Reading the interface of a minibinder for an ACB domain

The target is an ACB (acyl-CoA-binding) domain-containing protein. The site combines helical residues, including a phenylalanine, an asparagine and two lysines, with loops that carry isoleucine, methionine and arginine.

Target sequence: MSEEISAQLKNEFNETSELAKSLPIGVTNQEKLQLYAHFKQANEGDINTDRPGMMDFAGKAKWDEWNKLKGMSKQAAMEKYIQVYKDLKAKYVKD

Starting binder, 70 residues: SERVERIAQVLDDIQEDMSAELEYLEQQLAAAERGDGRRARELRRQIRALRRVIRVHQRVSRRIIRALRQ

The predicted pose of the binder on its target:
């Protein structure tokens, strides 16, 4: 059964994802991973790949953060993504 | 100076990702020690190797930043 997601939420999510590309240098790696993980959960749902191996540490970090969101609905992930961005904007972007 | 700060941030991000992997492996080791000795030995080897990689990364990072600031 597919989720019903409002046009308003989809539009806000899409706008937010474009704005997130312009966040400044000071945003931490963990904060970027939170945006990444919620973005993937919102678009793709639960993680469906194996944890990366070898020396792919960035890939492991991304996998681990997305894996923590397993079970979160796409709608909830969109809402969380928008909230994470708003918190980062308030923290890092002046005016 | 902004270029140097970008490079430093990239180097710090790499170290953070490796440190997160080290923490993950240590959690896996704690679980394995209760009944899977082969797994525990493998994890100990991986942890030792990763600690060496982190030390090398720290040393190389300091050299890179020092050179860029001259």
């Amino acid at each position: 059964m597919s989720e019903e997601i409002s046009a308003q939420l989809k539009n806000e999510f899409n706008e937010t994802s474009e704005l997130a590309k312009s966040l400044p240098i000071g945003v931490t790696n963990q904060e970027k991973l939170q945006l990444y993980a919620h973005f993937k959960q919102a678009n793709e749902g639960d993680i469906n790949t194996d944890r990366p191996g070898m020396m792919d540490f960035a890939g492991k970090a991304k996998w681990d953060e997305w894996n923590k969101l397993k079970g979160m609905s796409k709608q909830a992930a969109m809402e969380k993504y928008i909230q994470v961005y708003k918190d980062l904007k308030a923290k890092y972007v002046k005016d | 100076s902004e270029r140097v700060e970008r490079i430093a941030q990239v180097l710090d991000d790499i170290q953070e990702d490796m440190s997160a992997e080290l923490e993950y492996l240590e959690q896996q080791l704690a679980a394995a020690e209760r009944g899977d000795g082969r797994r525990a030995r493998e994890l100990r080897r991986q942890i030792r190797a990763l600690r060496r990689v982190i030390r090398v990364h720290q040393r190389v990072s300091r050299r890179i930043i020092r050179a860029l600031r001259q």

All structures and binding changes here are computed, and none is confirmed by measurement. Mutations are always in the binder, and each mutant is built on and compared with the running best, initially the starting design.

Problem: How does E16I change affinity for the target?

Solution: It is predicted to lower it sharply. The binder's E16, in helix 1, rests against target N29, and the mutant has no reliable pose. A branched hydrocarbon may be a poor neighbor for that polar amide.

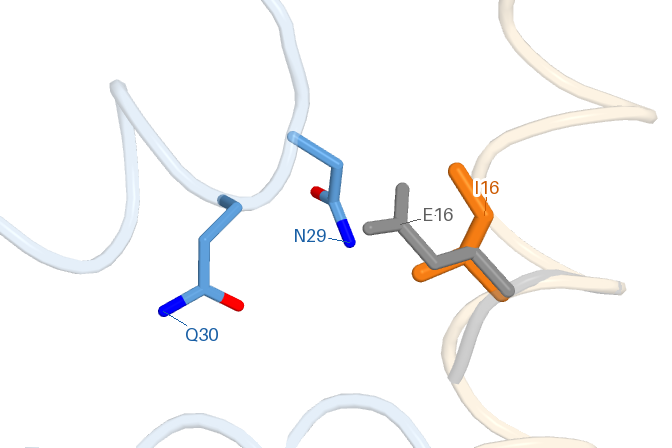
E16I overlaid on the earlier pose near target N29 and Q30, with the old side chain gray, the new one orange and target residues blue. These views use one predicted model apiece and draw its polar contacts as dashes; only those that persist from model to model count as bonds in the text.

Problem: Explain what R6K+L50V does to binding.

Solution: It greatly enhances predicted binding and becomes the running best. Position 6 in helix 1 still touches target I25, and position 50 in helix 2 still touches target F57. The unchanged partners leave the gain unexplained, and neither mutation can take sole credit.

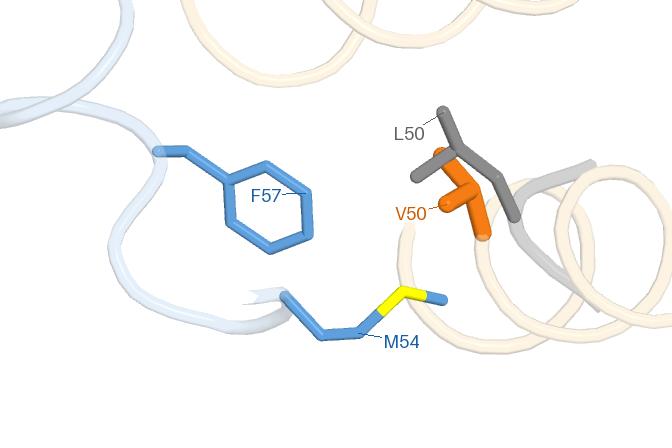
L50V beside target M54 and F57.

Problem: Is K6Y predicted to improve on the running best?

Solution: Yes, and it is carried forward. Both side chains lie against target I25, but tyrosine's ring may cover this nonpolar residue better than a flexible lysine does.

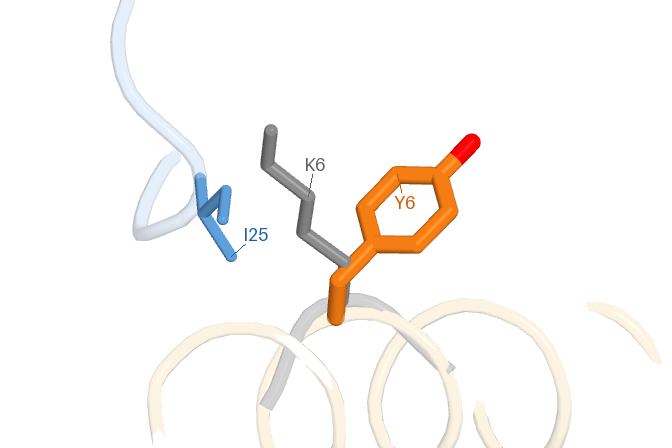
K6Y beside target I25.

Problem: How does D13Q+V53M change affinity?

Solution: Predicted affinity falls steeply. In helix 1, Q13 stays against target N29 but lacks aspartate's salt bridge to target K32, and the binder's E16 slips off N29. In helix 2, M53 leans more fully on target M55 and F57, while binder Q9 gains a hydrogen bond to the target I25 backbone. These gains apparently fail to offset the losses.

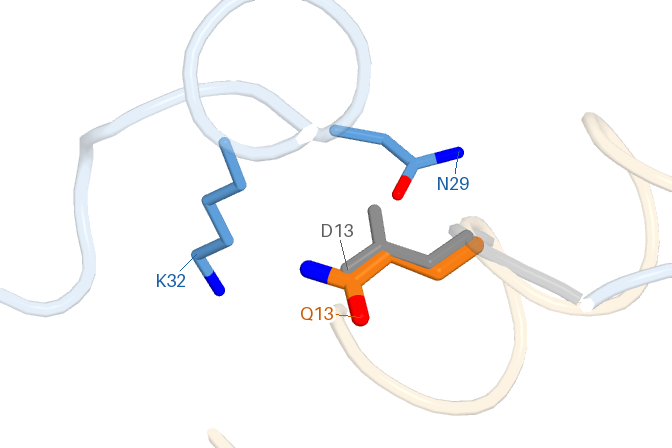
D13Q beside target N29 and K32.

Problem: Explain what D17L+M18V, both in helix 1, does to binding.

Solution: It badly impairs modelled binding. The binder's D17 hydrogen-bonds to target N29 and nestles against F57, A58 and A61, whereas leucine reaches only A58. V18 keeps methionine's contact with target F57. Binder D13 also loses its salt bridge and E16 its N29 contact, suggesting that the disturbance spreads along the helix.

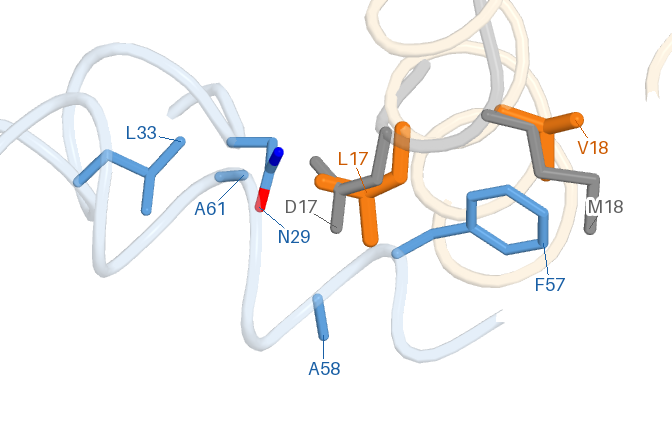
D17L+M18V among target N29, L33, F57, A58 and A61.

Problem: Is E2L+D13Q+E16H+M18Y predicted to be an improvement?

Solution: No, a large step backward, with no dependable pose. In the running best, E2 grazes target I25, D13 pairs with target K32, E16 hydrogen-bonds to target Q30, and M18 meets target F57. With all of these helix 1 positions changed together, blame cannot be assigned.

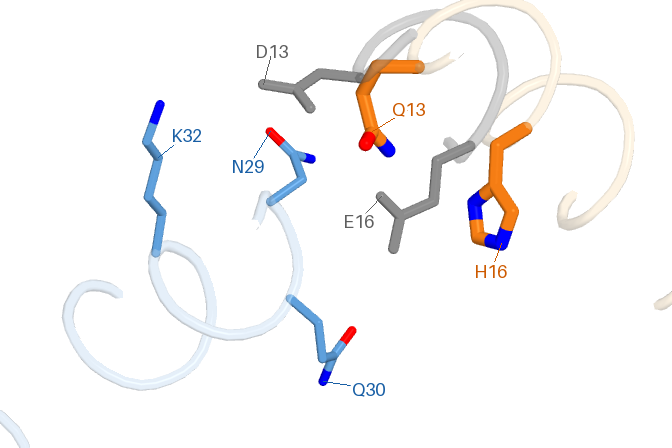
E16H and D13Q near target N29, Q30 and K32.

Problem: How does Q9V+Q46W change affinity?

Solution: It is expected to lower it greatly. The binder's Q9 in helix 1 brushes target I25, and Q46 in helix 2 sits against target M54. The mutant has no trustworthy pose, so whether lost polarity or tryptophan's bulk matters remains open.

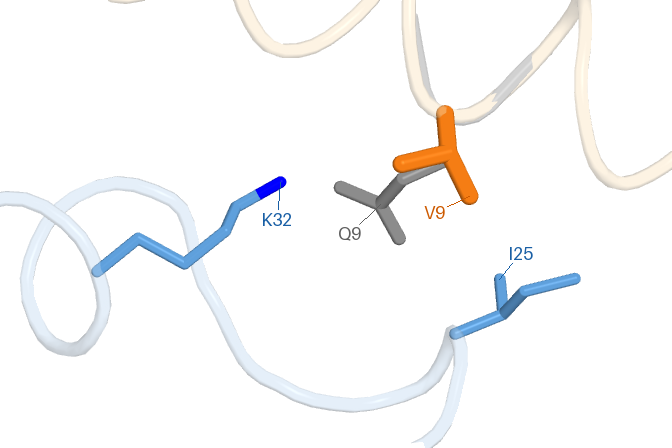
Q9V overlaid on the earlier pose near target I25 and K32.

Problem: Explain what D13T+D17L does to binding.

Solution: It strongly impairs predicted binding. T13 still touches target N29, and L17 touches target F57 and A58, but the K32 salt bridge, the N29 hydrogen bond and the A61 contact are gone. Binder E16 also leaves N29. Contact alone seems a poor substitute for polar pairing here.

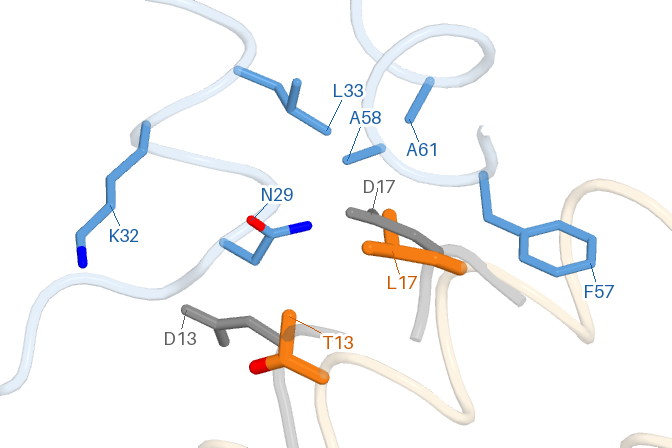
D17L+D13T among target N29, K32, L33, F57, A58 and A61.

Problem: Is D13T+V53Q predicted to beat the running best?

Solution: No, it falls far behind and has no convincing pose. Threonine removes the charge facing target K32, while glutamine replaces a valine that only skims target M55 and F57. The lost charge is the likelier cause, though it is not isolated.

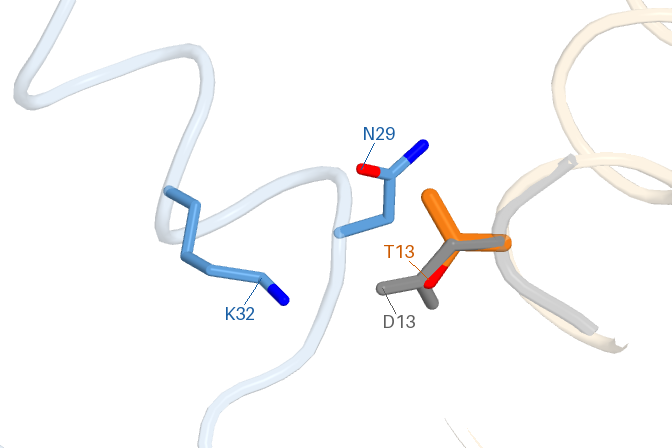
D13T overlaid on the earlier pose near target N29 and K32.

Problem: How does Y24F change affinity?

Solution: It lowers predicted affinity. Either ring, in helix 1, lies against target R51, and binder E16 even gains a hydrogen bond to target N29. The contacts do not explain the loss, although tyrosine's hydroxyl may suit the charged surroundings.

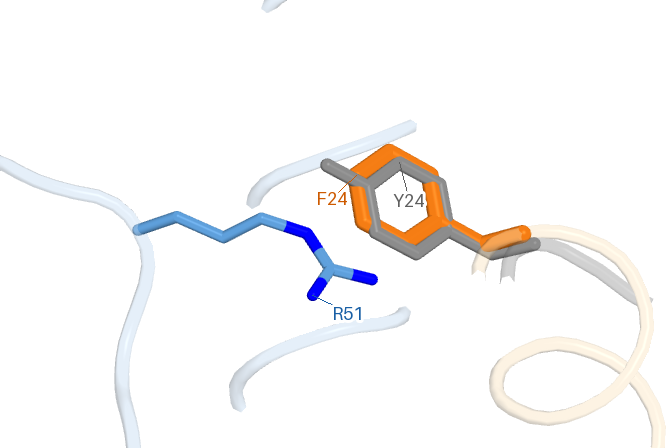
Y24F beside target R51.

Problem: Explain what D17N does to binding.

Solution: It leaves predicted binding about the same, and the running best stands. Asparagine keeps the hydrogen bond to target N29 and the contacts with F57 and A61, losing only A58. This position appears to need a small hydrogen-bonding group more than a charge.

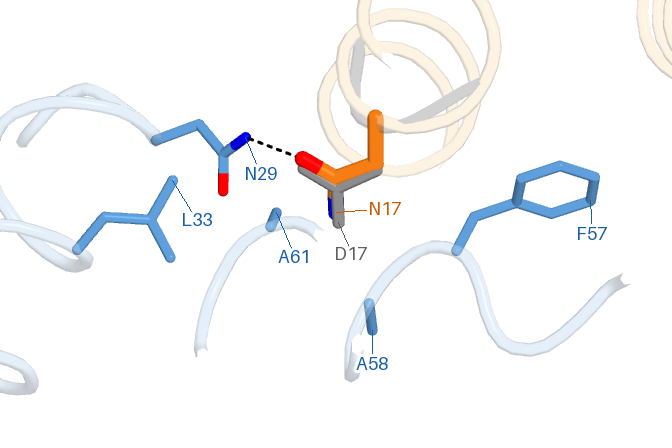
D17N among target N29, L33, F57, A58 and A61.

Problem: Is E16R+E21R+Q46E+V50I predicted to be an improvement?

Solution: No, it is far worse, and its pose is uncertain. The binder's E21, in helix 1, forms salt bridges with target R51 and K60, so arginine there plausibly turns attraction into repulsion. The other mutations alter residues facing target N29, M54 and F57 and may contribute too.

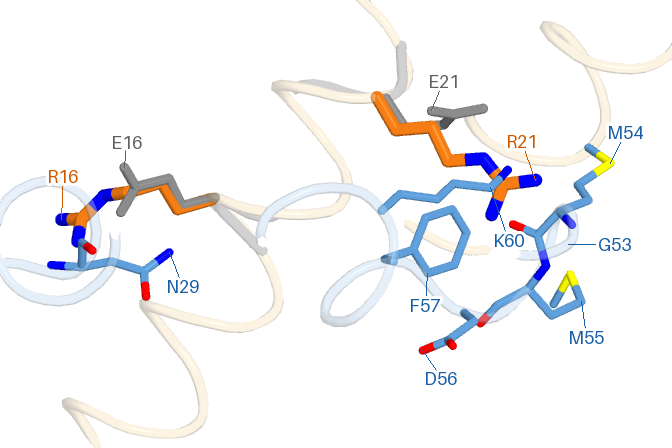
E16R and E21R overlaid on the earlier pose near target N29, F57, K60 and their neighbors.

Problem: How does E16M change affinity?

Solution: Computed affinity drops sharply. Glutamate touches target N29 and hydrogen-bonds to Q30, whereas methionine merely rests on Q30. Binder D13 also loses its bridge to target K32. Together with E16I, this suggests that position 16 needs a polar partner for these amides.

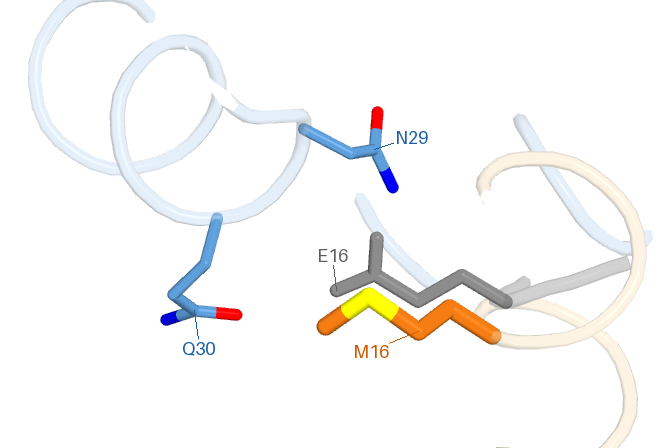
E16M beside target N29 and Q30.

Problem: Explain what M18L does to binding.

Solution: It severely impairs predicted binding, leaving no reliable pose. The binder's M18 lies against target F57. Leucine is also nonpolar, but its shorter, branched shape may fit the ring less well than a pliable methionine.

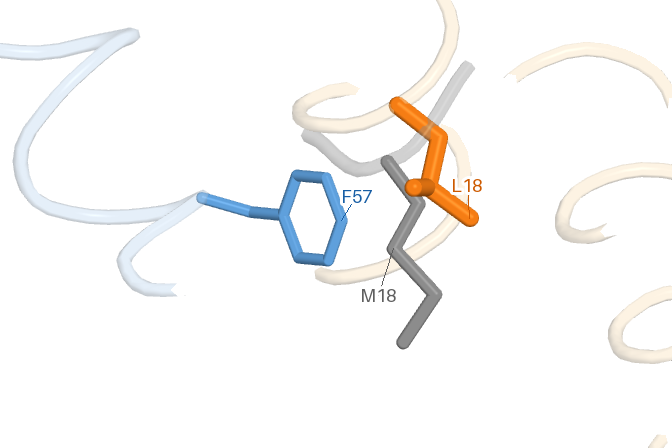
M18L beside target F57.

Problem: Is E2Y+E5A+E16D+D17N predicted to be an improvement?

Solution: Yes, and it becomes the running best. Early in helix 1, Y2 settles against target I25, which glutamate only grazed, and A5 brushes it where E5 had no steady contact. D16 trades a hydrogen bond to target Q30 for one to N29, while N17 keeps all of aspartate's contacts. D17N alone was neutral, so better cover of I25 or the extra N29 bond may explain the gain.

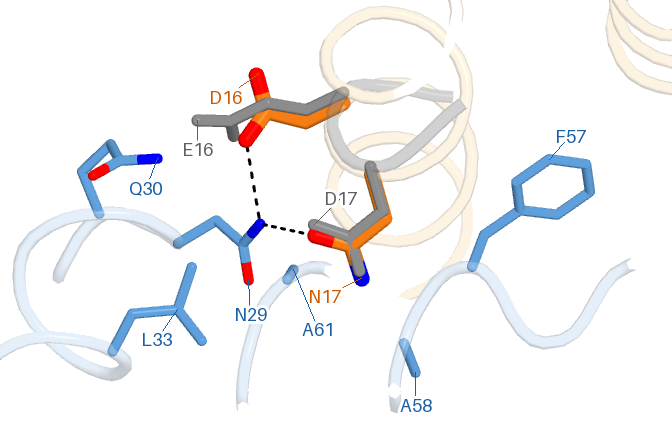
D17N and E16D among target N29, Q30, L33, F57, A58 and A61.

Problem: How does E21A change affinity?

Solution: It is predicted to lower it greatly, and no dependable pose remains. Alanine has neither the charge to pair with target R51 and K60 nor glutamate's reach along F57 and K60. This lone mutation points to E21 as an anchor.

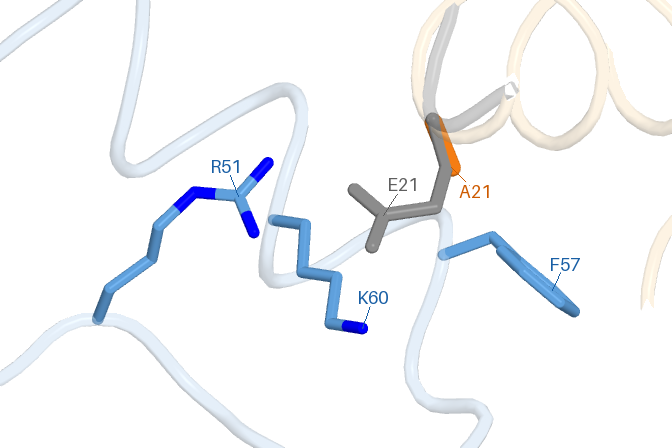
E21A overlaid on the earlier pose near target R51, F57 and K60.

Problem: Explain what Y6E does to binding.

Solution: It leaves modelled binding essentially unchanged, so Y6 stays. Glutamate still touches target I25. Tyrosine outdid lysine here earlier, but with binder Y2 now also covering I25, a ring at position 6 may matter less.

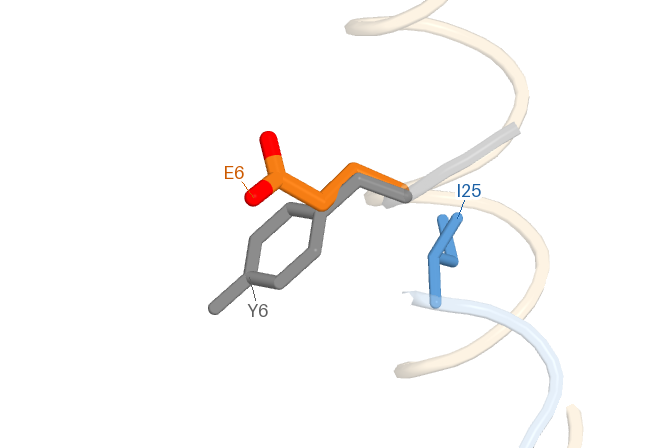
Y6E beside target I25.

Problem: Is Y6R+Q9E predicted to improve on the running best?

Solution: No, it is roughly equal and is not kept. R6 maintains the contact with target I25. The binder's Q9 hydrogen-bonds to the backbone of target G26 and V27, and E9 gives up the V27 bond while gaining an I25 contact and a salt bridge to K32. These changes may cancel out.

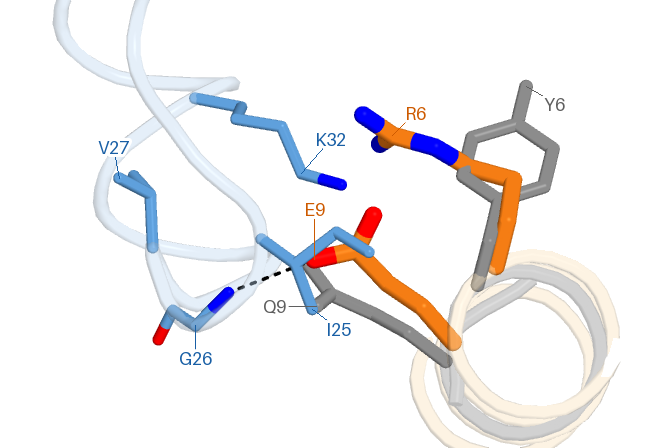
Q9E+Y6R near target I25, G26, V27 and K32.

The best design overall carries E2Y+E5A+R6Y+E16D+D17N+L50V. It is predicted to bind far better than the start, and its modelled interface is well defined.

Final binder: SYRVAYIAQVLDDIQDNMSAELEYLEQQLAAAERGDGRRARELRRQIRAVRRVIRVHQRVSRRIIRALRQ

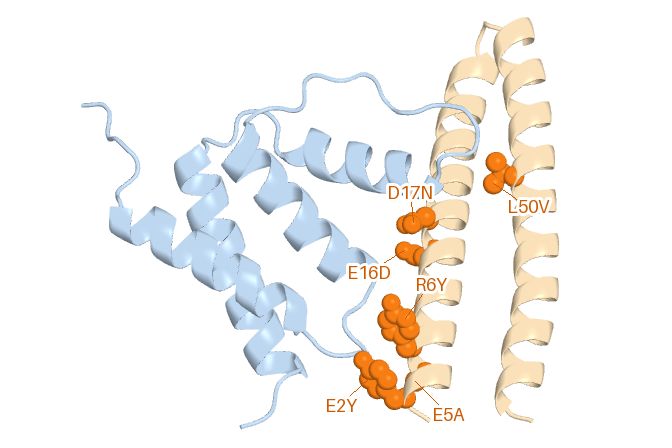
The final complex, with the target pale blue, the binder pale orange and side chains that differ from the start as orange spheres.

For this target, the predictions favor a binder whose first helix supplies most of the interface. They favor E21 between target R51 and K60, and D13 opposite target K32, although position 13 was never changed alone. Around target N29, they favor an acid at binder position 16 and aspartate or asparagine at 17, while binder Q9 offers hydrogen bonds to the neighboring loop backbone.

The preferred nonpolar contacts are binder M18 and V50 against target F57, and tyrosines at 2 and 6 over target I25, with position 6 tolerant of other long side chains once Y2 is present. Against target R51, tyrosine is preferred to phenylalanine at binder position 24. The predictions argue against removing the acids at 13 and 21, placing greasy side chains at 16 or 17, and treating leucine as a stand-in for methionine at 18.